Reading an antibody interface with a cyclophilin-like protein

The starting design is an antibody Fv that sits against strands and loops of a cyclophilin-like domain-containing protein from Bacillaceae, mostly through its heavy chain. All structures and binding outcomes here are computed rather than measured.

Target sequence: MQDTRIKLEFNGHTVIVKMYDHPTSRDFIERLPLSLPFKDYANNEKISVLEEPLTVKDAPAGSKPSAGDLAYFSPWGNLALFYGDYDFSPGLILLGKMEEGGEHIKNMQDETIVRLEKMN

Starting design: VH: QVQLVQSGAEVKKPGSSVKVSCKASGGTSRRYDISWVRQAPGQGLEYLGWILVNINLSKYNEKFKGRVTITADKSTSTAYMELSSLRSEDTAVYYCARNDFTEDTFTALAYWGQGTMVTVSS VL: DVVMTQSPLSLPVTLGQPASISCRSSQSIVAADGSTQLYWFQQRPGQSPRRLIYKLSNRDSGVPDRFSGSGSGTDFTLKISRVEAEDVGVYYCMQARGPMYTFGQGTKLEIK

Here is the predicted structure of the unmutated complex.
């Protein structure tokens, strides 16, 4: 799963995410493609709660998020698209980093459907 | 200190609906959720679902999907649970509870409301 | 779905004697932070549930040290070293590994 990239598509925008290689990110990638609605949380991230939780095998205790991170928050079972920084968050697992198009995340309207898929 | 105060007891007829409120005070975490749990007389605890209060986003136990609606008003820090098409077997005490995110870790259902008795009888 | 199974469901105990309640999960309940997401609640007659133990073995503030939680794998135990009259009630285990929590059936502790 080296150098795996996914794309996020919404409202004519494309975001390219470079995925990390660990059990949680592999579990997520194996579920693609997905179409998910996202909502803003705390003016810092866009979140979508997954139907089924991802594995947390071998995951770190938490992570400190930065703008451009794609992450999974295990306590709620949600994906998170960060457009701001925040303090260390227990249960937060970084899945990948946005390489392109991340500037479009902040202005995404609530309930926007995002298509997530592998780029091969 | 987080406190959860629920609305008072309700007596309802079969086929009607009930809406129970849960007002939270205290706590400063940006991560804020409320869970709903019920307990029929002489029975165990049954998890109904939960809500992310700040964005009014809820998830339900599949058993209750279609009859239970969980909502929130973040301006008043109040969560609501509404159960429709009431039957006698819905007679129960309904609790709200809140997770603790105020330390460097997450712990589940640290704080509980006093419970709201809902009686469904003809 | 993670199923939590308690035994015994009824536990009559002589005052001052130890008590032990078992709980088993149908699958692993270890969370991303490496903690075991196993919780114990006490419900005294006529009261709301009260959390006793969080994350396997940690006592909440104000919980007497006669209560202890332990376990490994999918098998967990709540122990009361010496049962007091105030310990009468129903005890529940719960998993919180995922966002949808599940409770055991409850164990009713009574003084005989």
């Amino acid at each position: 799963m080296q150098d795996t990239r996914i794309k996020l598509e919404f409202n004519g925008h494309t975001v390219i995410v470079k995925m990390y290689d660990h059990p949680t990110s592999r579990d997520f990638i194996e579920r693609l493609p997905l179409s998910l609605p996202f909502k803003d949380y705390a003016n810092n991230e866009k979140i979508s709660v997954l139907e089924e939780p991802l594995t947390v095998k071998d995951a770190p205790a938490g992570s400190k998020p930065s703008a451009g991170d794609l992450a999974y928050f295990s306590p709620w079972g949600n994906l998170a698209l960060f457009y701001g920084d925040y303090d260390f968050s227990p249960g937060l697992i970084l899945l990948g980093k946005m390489e392109e198009g991340g500037e479009h995340i902040k202005n995404m309207q609530d309930e926007t459907i995002v298509r997530l898929e592998k780029m091969n | 200190q987080v406190q959860l105060v629920q609305s008072g007891a309700e007596v309802k007829k079969p086929g009607s609906s009930v809406k129970v409120s849960c007002k939270a005070s205290g706590g400063t975490s940006r991560r804020y959720d409320i869970s709903w749990v019920r307990q029929a007389p002489g029975q165990g605890l049954e998890y109904l679902g939960w809500i992310l209060v700040n964005i009014n986003l809820s998830k339900y136990n599949e058993k209750f999907k279609g009859r239970v609606t969980i909502t929130a008003d973040k301006s008043t820090s109040t969560a609501y649970m509404e159960l429709s098409s009431l039957r006698s077997e819905d007679t129960a005490v309904y609790y709200c509870a809140r997770n603790d995110f105020t330390e460097d870790t997450f712990t589940a259902l640290a704080y509980w409301g006093q419970g709201t008795m809902v009686t469904v009888s003809s | 779905d993670v199923v939590m199974t308690q035994s015994p469901l009824s536990l009559p105990v002589t005052l001052g004697q130890p008590a032990s309640i078992s709980c088993r999960s149908s699958q692993s309940i270890v969370a991303a932070d490496g903690s075991t997401q196993l919780y114990w609640f006490q419900q005294r007659p006529g009261q709301s549930p009260r959390r006793l133990i969080y994350k396997l073995s940690n006592r909440d503030s104000g919980v007497p040290d006669r209560f202890s939680g332990s376990g490994s794998g999918t098998d967990f135990t709540l122990k009361i070293s010496r049962v007091e009259a105030e310990d009468v009630g129903v005890y529940y285990c719960m998993q919180a590994r995922g966002p949808m929590y599940t409770f055991g059936q409850g164990t009713k502790l009574e003084i005989k």

Antibody residues carry H: for heavy or L: for light, and target residues have no prefix. Numbering runs sequentially along each chain instead of following an antibody scheme.

The target's Trp76 lies among H:Arg31, H:Asp33, H:Trp50, H:Leu52, H:Phe101 and L:Pro99. Its Tyr41 meets the first two heavy-chain binding loops, CDR-H1 and CDR-H2, while CDR-L1 rests on Val56, Ala61 and Ile93. Each mutant is built from and compared with the working design, meaning the best one so far.

Which direction does predicted binding move with H:Arg30Ser and H:Thr105Asp? Downward. In CDR-H1, H:Arg30 forms a salt bridge with Glu45 and lies against Tyr86. Serine keeps the hydrogen bonds to Tyr41 and Tyr86 but gives up the bridge and the packing, and L:Ala32 slips off Ile93. Heavy position 105 only grazes Pro90 either way, so the shortened side chain at 30 is the likelier cause.

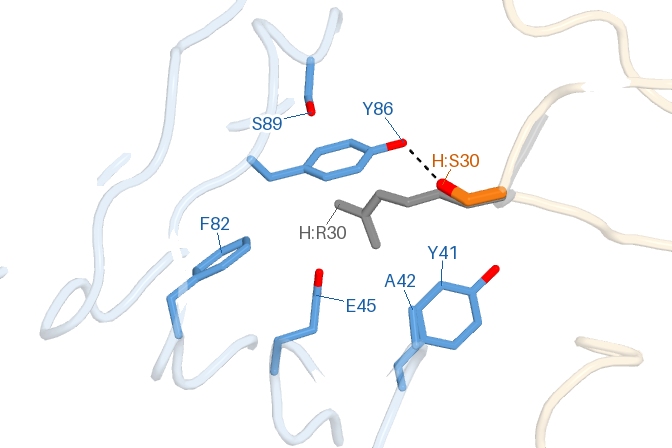
H:Arg30Ser near Tyr41, Glu45 and Tyr86, with the old side chain gray, the new one orange and target residues blue. In every panel, a dashed line is a polar contact in that particular model; the text counts only contacts that most of the models share.

Would H:Thr105Asp alone tighten or loosen the grip on the target? Tighten it, by prediction, and this becomes the working design. Both side chains merely brush Pro90 from CDR-H3, so the contacts do not explain the gain. The result does point to serine as the previous mutant's liability.

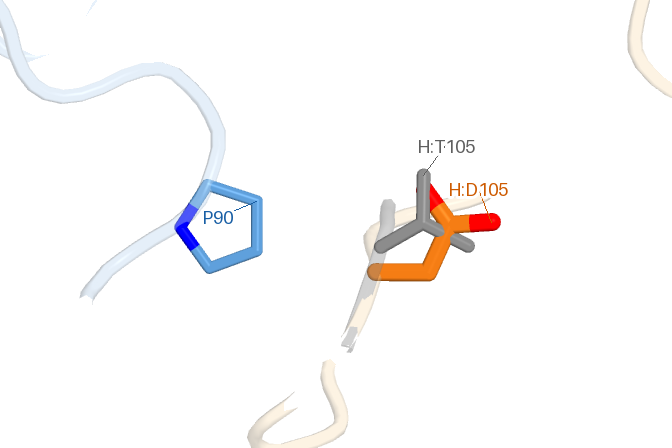
H:Thr105Asp beside Pro90.

How would you describe the impact of H:Lys59Tyr and L:Pro99Val on binding? Negative, as modelled. Tyrosine in CDR-H2 rests on Val49 as lysine does, but valine in CDR-L3 only skims Pro75, Trp76 and Gly77, where proline presses against Trp76. Proline rings sit well on aromatic faces, so that loss may matter, although neither replacement is tested alone.

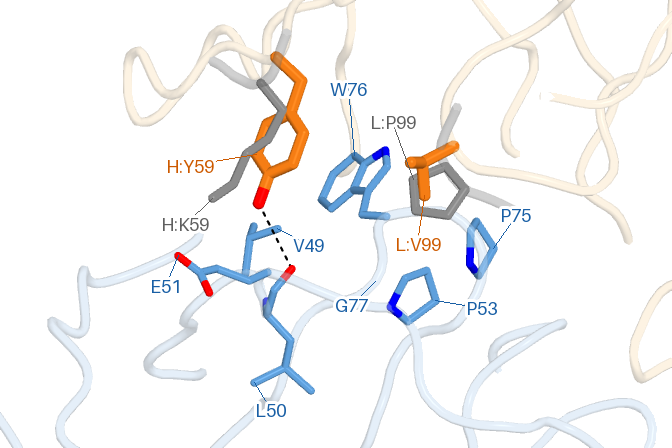
L:Pro99Val and H:Lys59Tyr with Val49, Pro75, Trp76 and Gly77.

Which direction does binding move with H:Tyr32Gln and H:Asp105Asn? Nowhere; the prediction stays about flat, and the working design stands. Glutamine in CDR-H1 preserves the backbone hydrogen bond to Tyr41, which evidently needs no aromatic ring at this position. Asparagine, like aspartate, makes only glancing contact with Pro90.

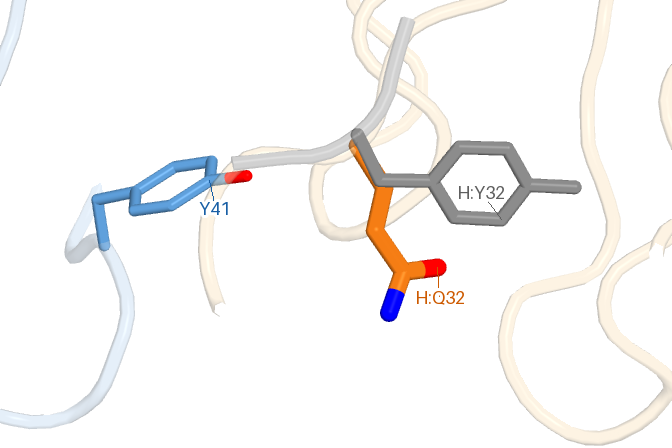
H:Tyr32Gln beside Tyr41.

Would H:Arg30Tyr and H:Tyr32Pro tighten or loosen the modelled grip? Loosen it. H:Tyr30 trades the Glu45 salt bridge for a hydrogen bond and still lies against Ala42 and Tyr86. H:Pro32, however, loses the backbone bond to Tyr41, and H:Phe101 comes away from Trp76. Proline lacks an amide hydrogen and restricts loop shape, making it the more plausible culprit.

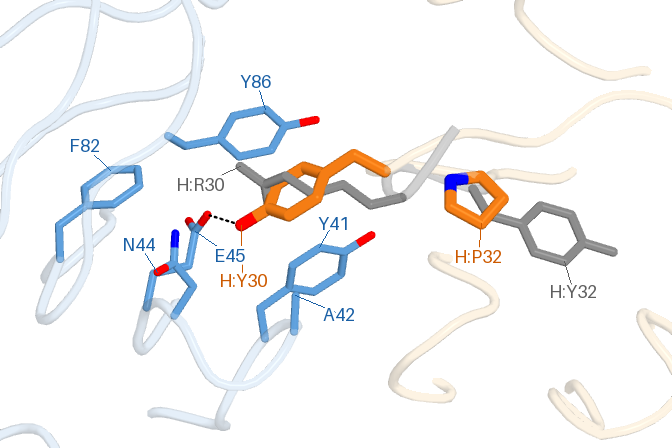
H:Arg30Tyr and H:Tyr32Pro near Tyr41, Ala42, Glu45 and Tyr86.

What is the expected impact of H:Asp33Arg and H:Asn56Ser? Strongly negative, with no reliable bound arrangement emerging. H:Asp33 both hydrogen-bonds to Trp76 and nestles against it, whereas H:Asn56 hardly reaches Lys39. A long, positive arginine probably fits poorly where a short acid sits, though the new contacts cannot be inspected.

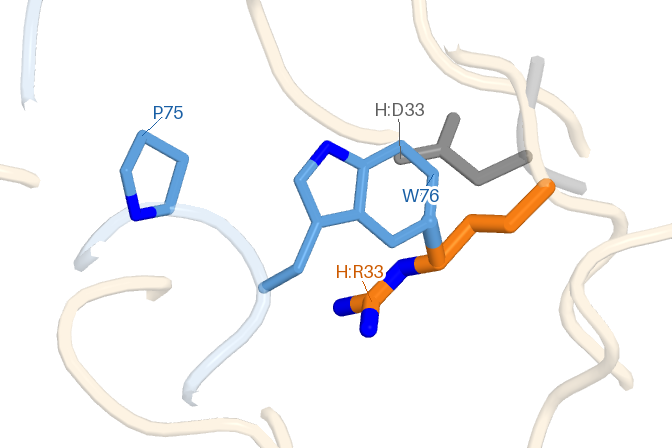
H:Asp33Arg beside Pro75 and Trp76.

Which way does computed binding move with H:Arg30Asn and H:Asp105Asn? Sharply downward, and the antibody can no longer be placed with confidence. H:Asp105Asn has already appeared in a neutral mutant, so suspicion falls on position 30. Asparagine there is uncharged and probably too short to reproduce arginine's contacts with Ala42, Glu45 and Tyr86.

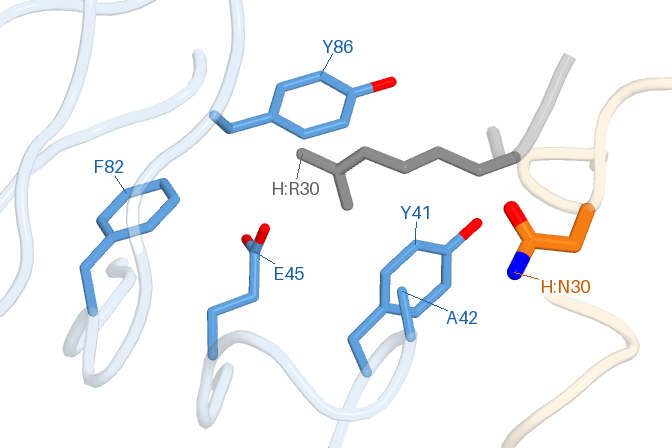
H:Arg30Asn near Tyr41, Ala42, Glu45 and Tyr86.

Would H:Asn54Tyr and H:Ile55Tyr tighten or loosen the grip? Loosen it greatly, the prediction says, leaving no trustworthy pose. In the working design both CDR-H2 residues lean on Tyr41, and H:Ile55 also fits against Ile47 and Lys39, with a backbone hydrogen bond to the latter. Two bulky rings may be more than this stretch of target strands can accommodate.

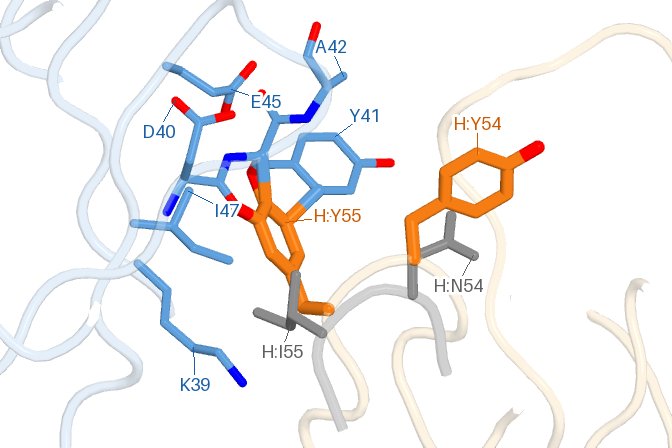
H:Ile55Tyr and H:Asn54Tyr with Lys39, Tyr41 and Ile47.

How would you describe the predicted impact of H:Tyr32Phe and L:Arg97Phe? Positive, and both are carried forward. H:Phe32 sheds a hydroxyl while keeping the backbone bond to Tyr41. In CDR-L3, an arginine with no lasting target contact gives way to a phenylalanine that settles on Val56. That hydrophobic pairing is a reasonable explanation, but the two replacements' contributions cannot be separated.

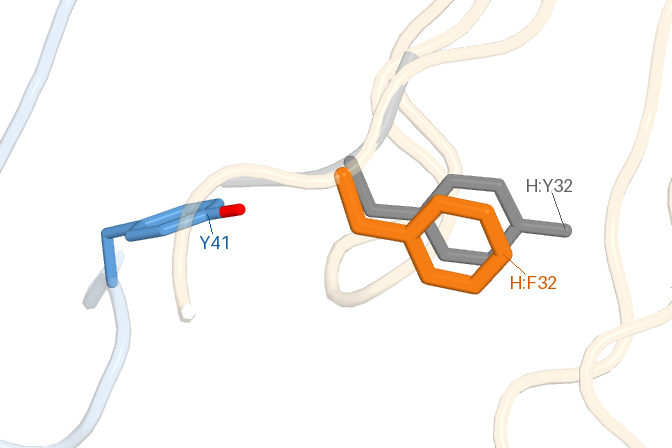
H:Tyr32Phe beside Tyr41.

Which direction does modelled binding move with H:Trp50Val and H:Phe106Leu? Steeply downward, with no dependable placement on the target. H:Trp50 in CDR-H2 normally covers Trp76, and H:Phe106 in CDR-H3 covers the adjacent Pro75. Both replacements remain hydrophobic but remove a broad aromatic surface, suggesting that this target loop needs size and shape as well as greasiness.

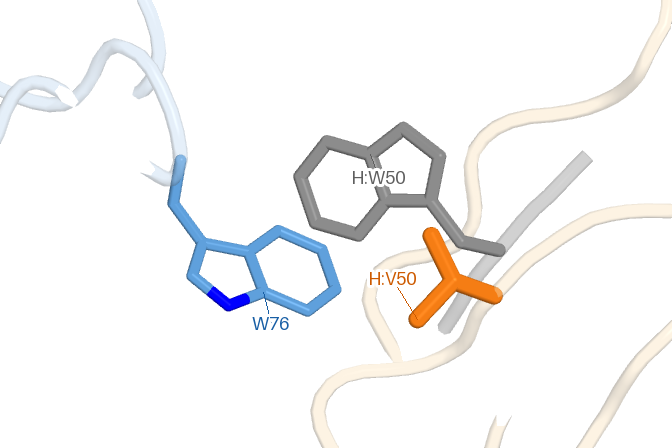
H:Trp50Val beside Trp76.

Would H:Ser58Ala and L:Ala31Gly tighten or loosen the predicted grip? Tighten it, so both join the working design. Heavy position 58 has no persistent target contact before or after, and light position 31 stays at the fringe of Val56. Elsewhere, H:Arg31 regains a hydrogen bond to Ser89 seen in the starting design. A subtle adjustment of the loops is possible, but the local contacts offer no explanation.

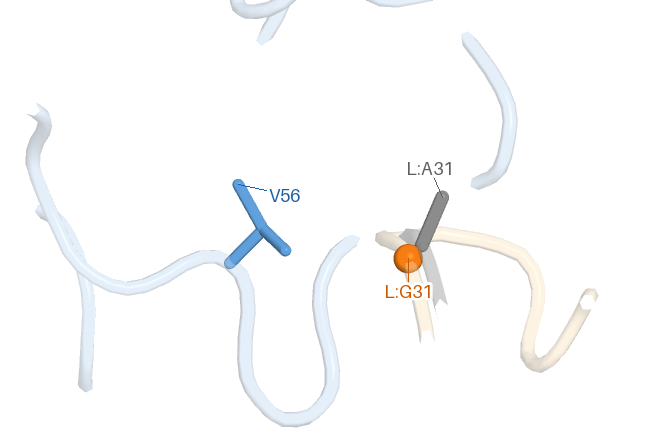
L:Ala31Gly beside Val56.

What impact do H:Arg30Lys and H:Phe32Tyr have on binding? A strongly negative one, as computed. Lysine keeps the positive charge yet loses the Glu45 salt bridge and the backbone bond to Tyr41, and scarcely meets Tyr86. The restored H:Tyr32 keeps its own backbone bond. That reversion may cost something, but the lost contacts suggest that charge alone is not enough at position 30.

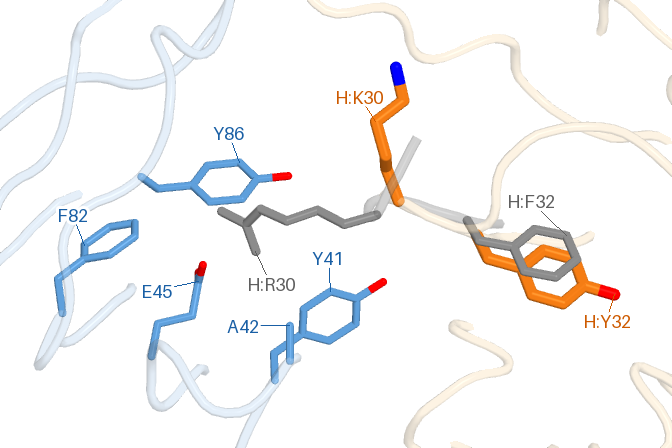
H:Arg30Lys and H:Phe32Tyr near Tyr41, Glu45 and Tyr86.

Which way is binding expected to move with H:Asn54Ser and L:Ala32Leu? Downward. Leucine in CDR-L1 reaches beyond Val56 to Ala59, Ala61, Gly91 and Ile93. Meanwhile, serine largely withdraws from Tyr41, and H:Arg31 loses its bond to Ser89. Either the extra packing fails to repay those losses or the leucine itself nudges the antibody out of place; more contact need not mean a better design.

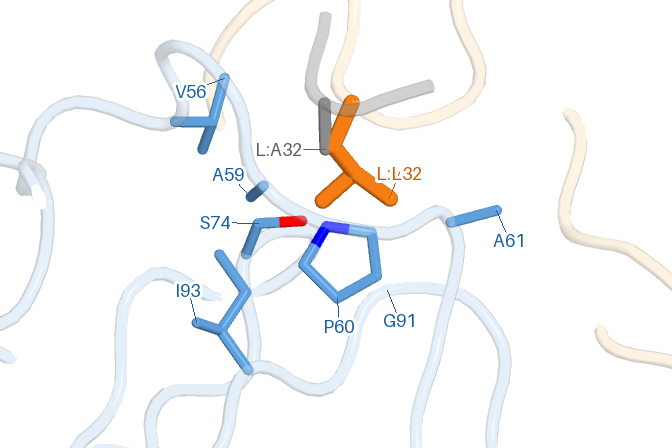
L:Ala32Leu among Val56, Ala59, Ala61, Gly91 and Ile93.

Would H:Leu52Tyr and H:Ile55Val tighten or loosen the computed grip? Loosen it severely, and the bound pose becomes uncertain. H:Leu52 sits against Trp76, where a larger tyrosine could crowd its neighbours, while valine trims the side chain that spans Lys39, Tyr41 and Ile47. Either CDR-H2 replacement could contribute.

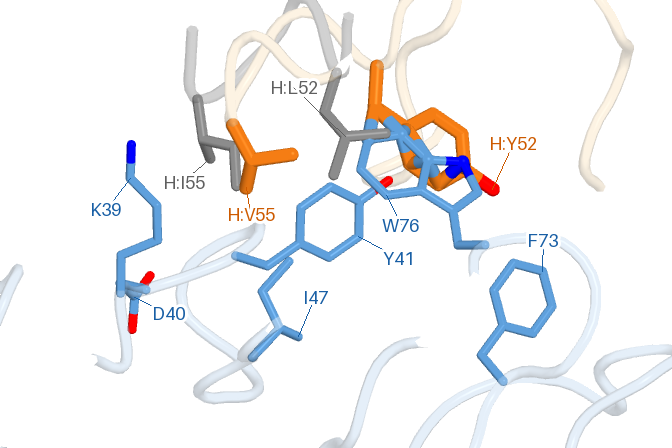
H:Ile55Val and H:Leu52Tyr with Lys39, Tyr41, Ile47 and Trp76.

How would you describe the impact of H:Arg31Lys and H:Ile55Val? Negative, by prediction. Lysine still lies on Phe73 and Trp76 but misses the hydrogen bond to Ser89. Valine retains the backbone bond to Lys39 and contact with Tyr41, yet no longer packs against Lys39 or Ile47. Both conservative swaps therefore give something up. Since a pose survives with valine here, H:Leu52Tyr probably contributes to the previous collapse.

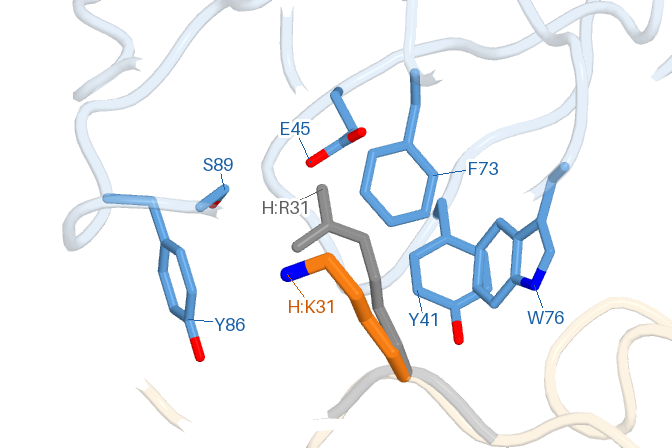
H:Arg31Lys near Phe73, Trp76 and Ser89.

Which direction does predicted binding move with H:Arg30Tyr and L:Gln37Met? Upward, and both are kept. Tyrosine gives up the salt bridge but hydrogen-bonds to Asn44 and Glu45, holds the backbone bond to Tyr41, and spreads over these residues, Ala42 and Tyr86. Light position 37 in CDR-L1 makes no sustained target contact in either form. The ring and its hydroxyl plausibly drive the gain, though methionine could help indirectly. This also strengthens the case against H:Pro32 in the earlier pairing.

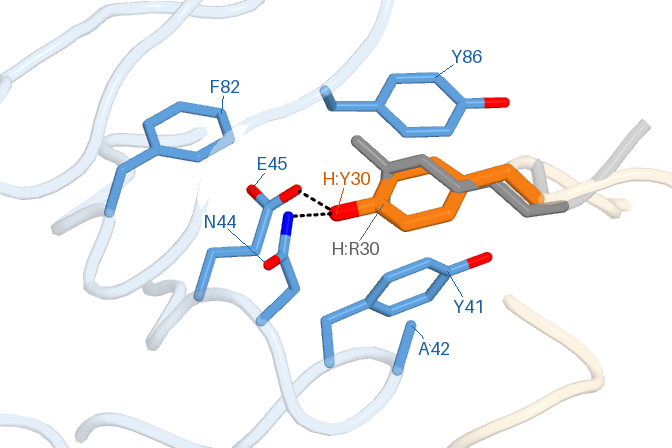
H:Arg30Tyr among Tyr41, Ala42, Asn44, Glu45 and Tyr86.

Would H:Asp33Gly and H:Ile55Leu tighten or loosen the grip? Loosen it drastically, as modelled, with no convincing complex remaining. Glycine removes the side chain that engages Trp76, and leucine moves the branch point of the one fitted against Lys39, Tyr41 and Ile47. Both patches may suffer, and the blame cannot be divided.

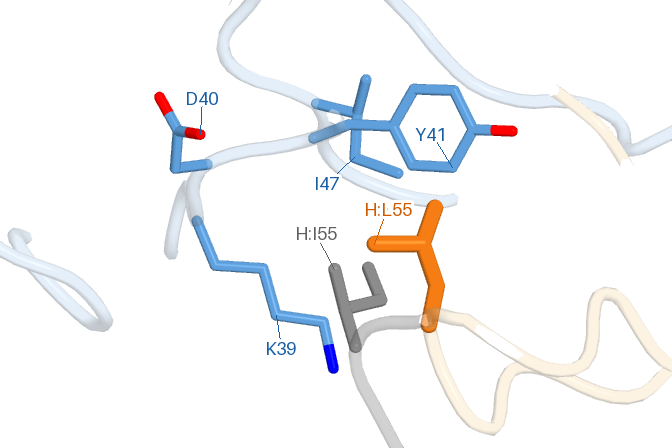
H:Ile55Leu near Lys39, Tyr41 and Ile47.

The best design overall carries H:Arg30Tyr, H:Tyr32Phe, H:Ser58Ala, H:Thr105Asp, L:Ala31Gly, L:Gln37Met and L:Arg97Phe. It is predicted to bind far better than the starting design, and its interface is modelled with confidence.

Final design: VH: QVQLVQSGAEVKKPGSSVKVSCKASGGTSYRFDISWVRQAPGQGLEYLGWILVNINLAKYNEKFKGRVTITADKSTSTAYMELSSLRSEDTAVYYCARNDFTEDDFTALAYWGQGTMVTVSS VL: DVVMTQSPLSLPVTLGQPASISCRSSQSIVGADGSTMLYWFQQRPGQSPRRLIYKLSNRDSGVPDRFSGSGSGTDFTLKISRVEAEDVGVYYCMQAFGPMYTFGQGTKLEIK

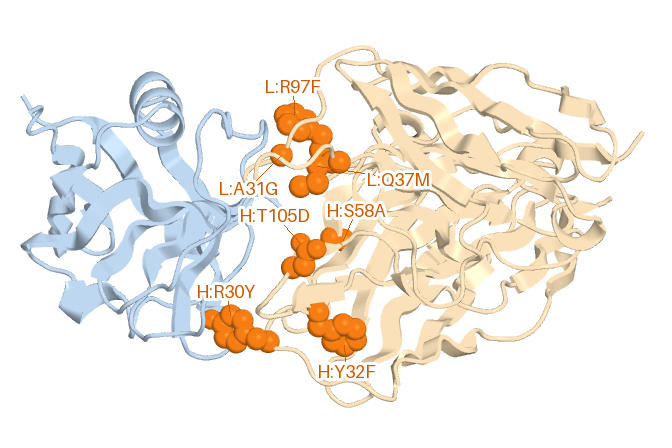
The final complex, with the target pale blue, the antibody pale orange and side chains that differ from the start as orange spheres.

The predictions favor a binder that encloses Trp76 and holds Tyr41. Around Trp76 and its neighbours, that means aromatic surfaces at H:Trp50, H:Phe101 and H:Phe106, compact nonpolar packing from H:Leu52 and L:Pro99, a short hydrogen-bonding acid at H:Asp33, and H:Arg31 reaching to Ser89. Around Tyr41, they favor H:Asn54, the branched shape of H:Ile55, and backbone hydrogen bonds from heavy positions 30 and 32. Position 30 appears to want a large side chain that both packs against Tyr86 and bonds to Glu45, as tyrosine and arginine do. At the edge, aspartate is preferred to threonine at heavy position 105, for reasons the contacts leave open.

The predictions argue against serine, asparagine or lysine at heavy position 30, proline at 32, replacing H:Asp33 or H:Ile55, crowding heavy positions 52 to 55 with rings, and shrinking the aromatic cover over Pro75 and Trp76. Most of these warnings come from paired replacements, so they are firmer for the combinations than for any single residue.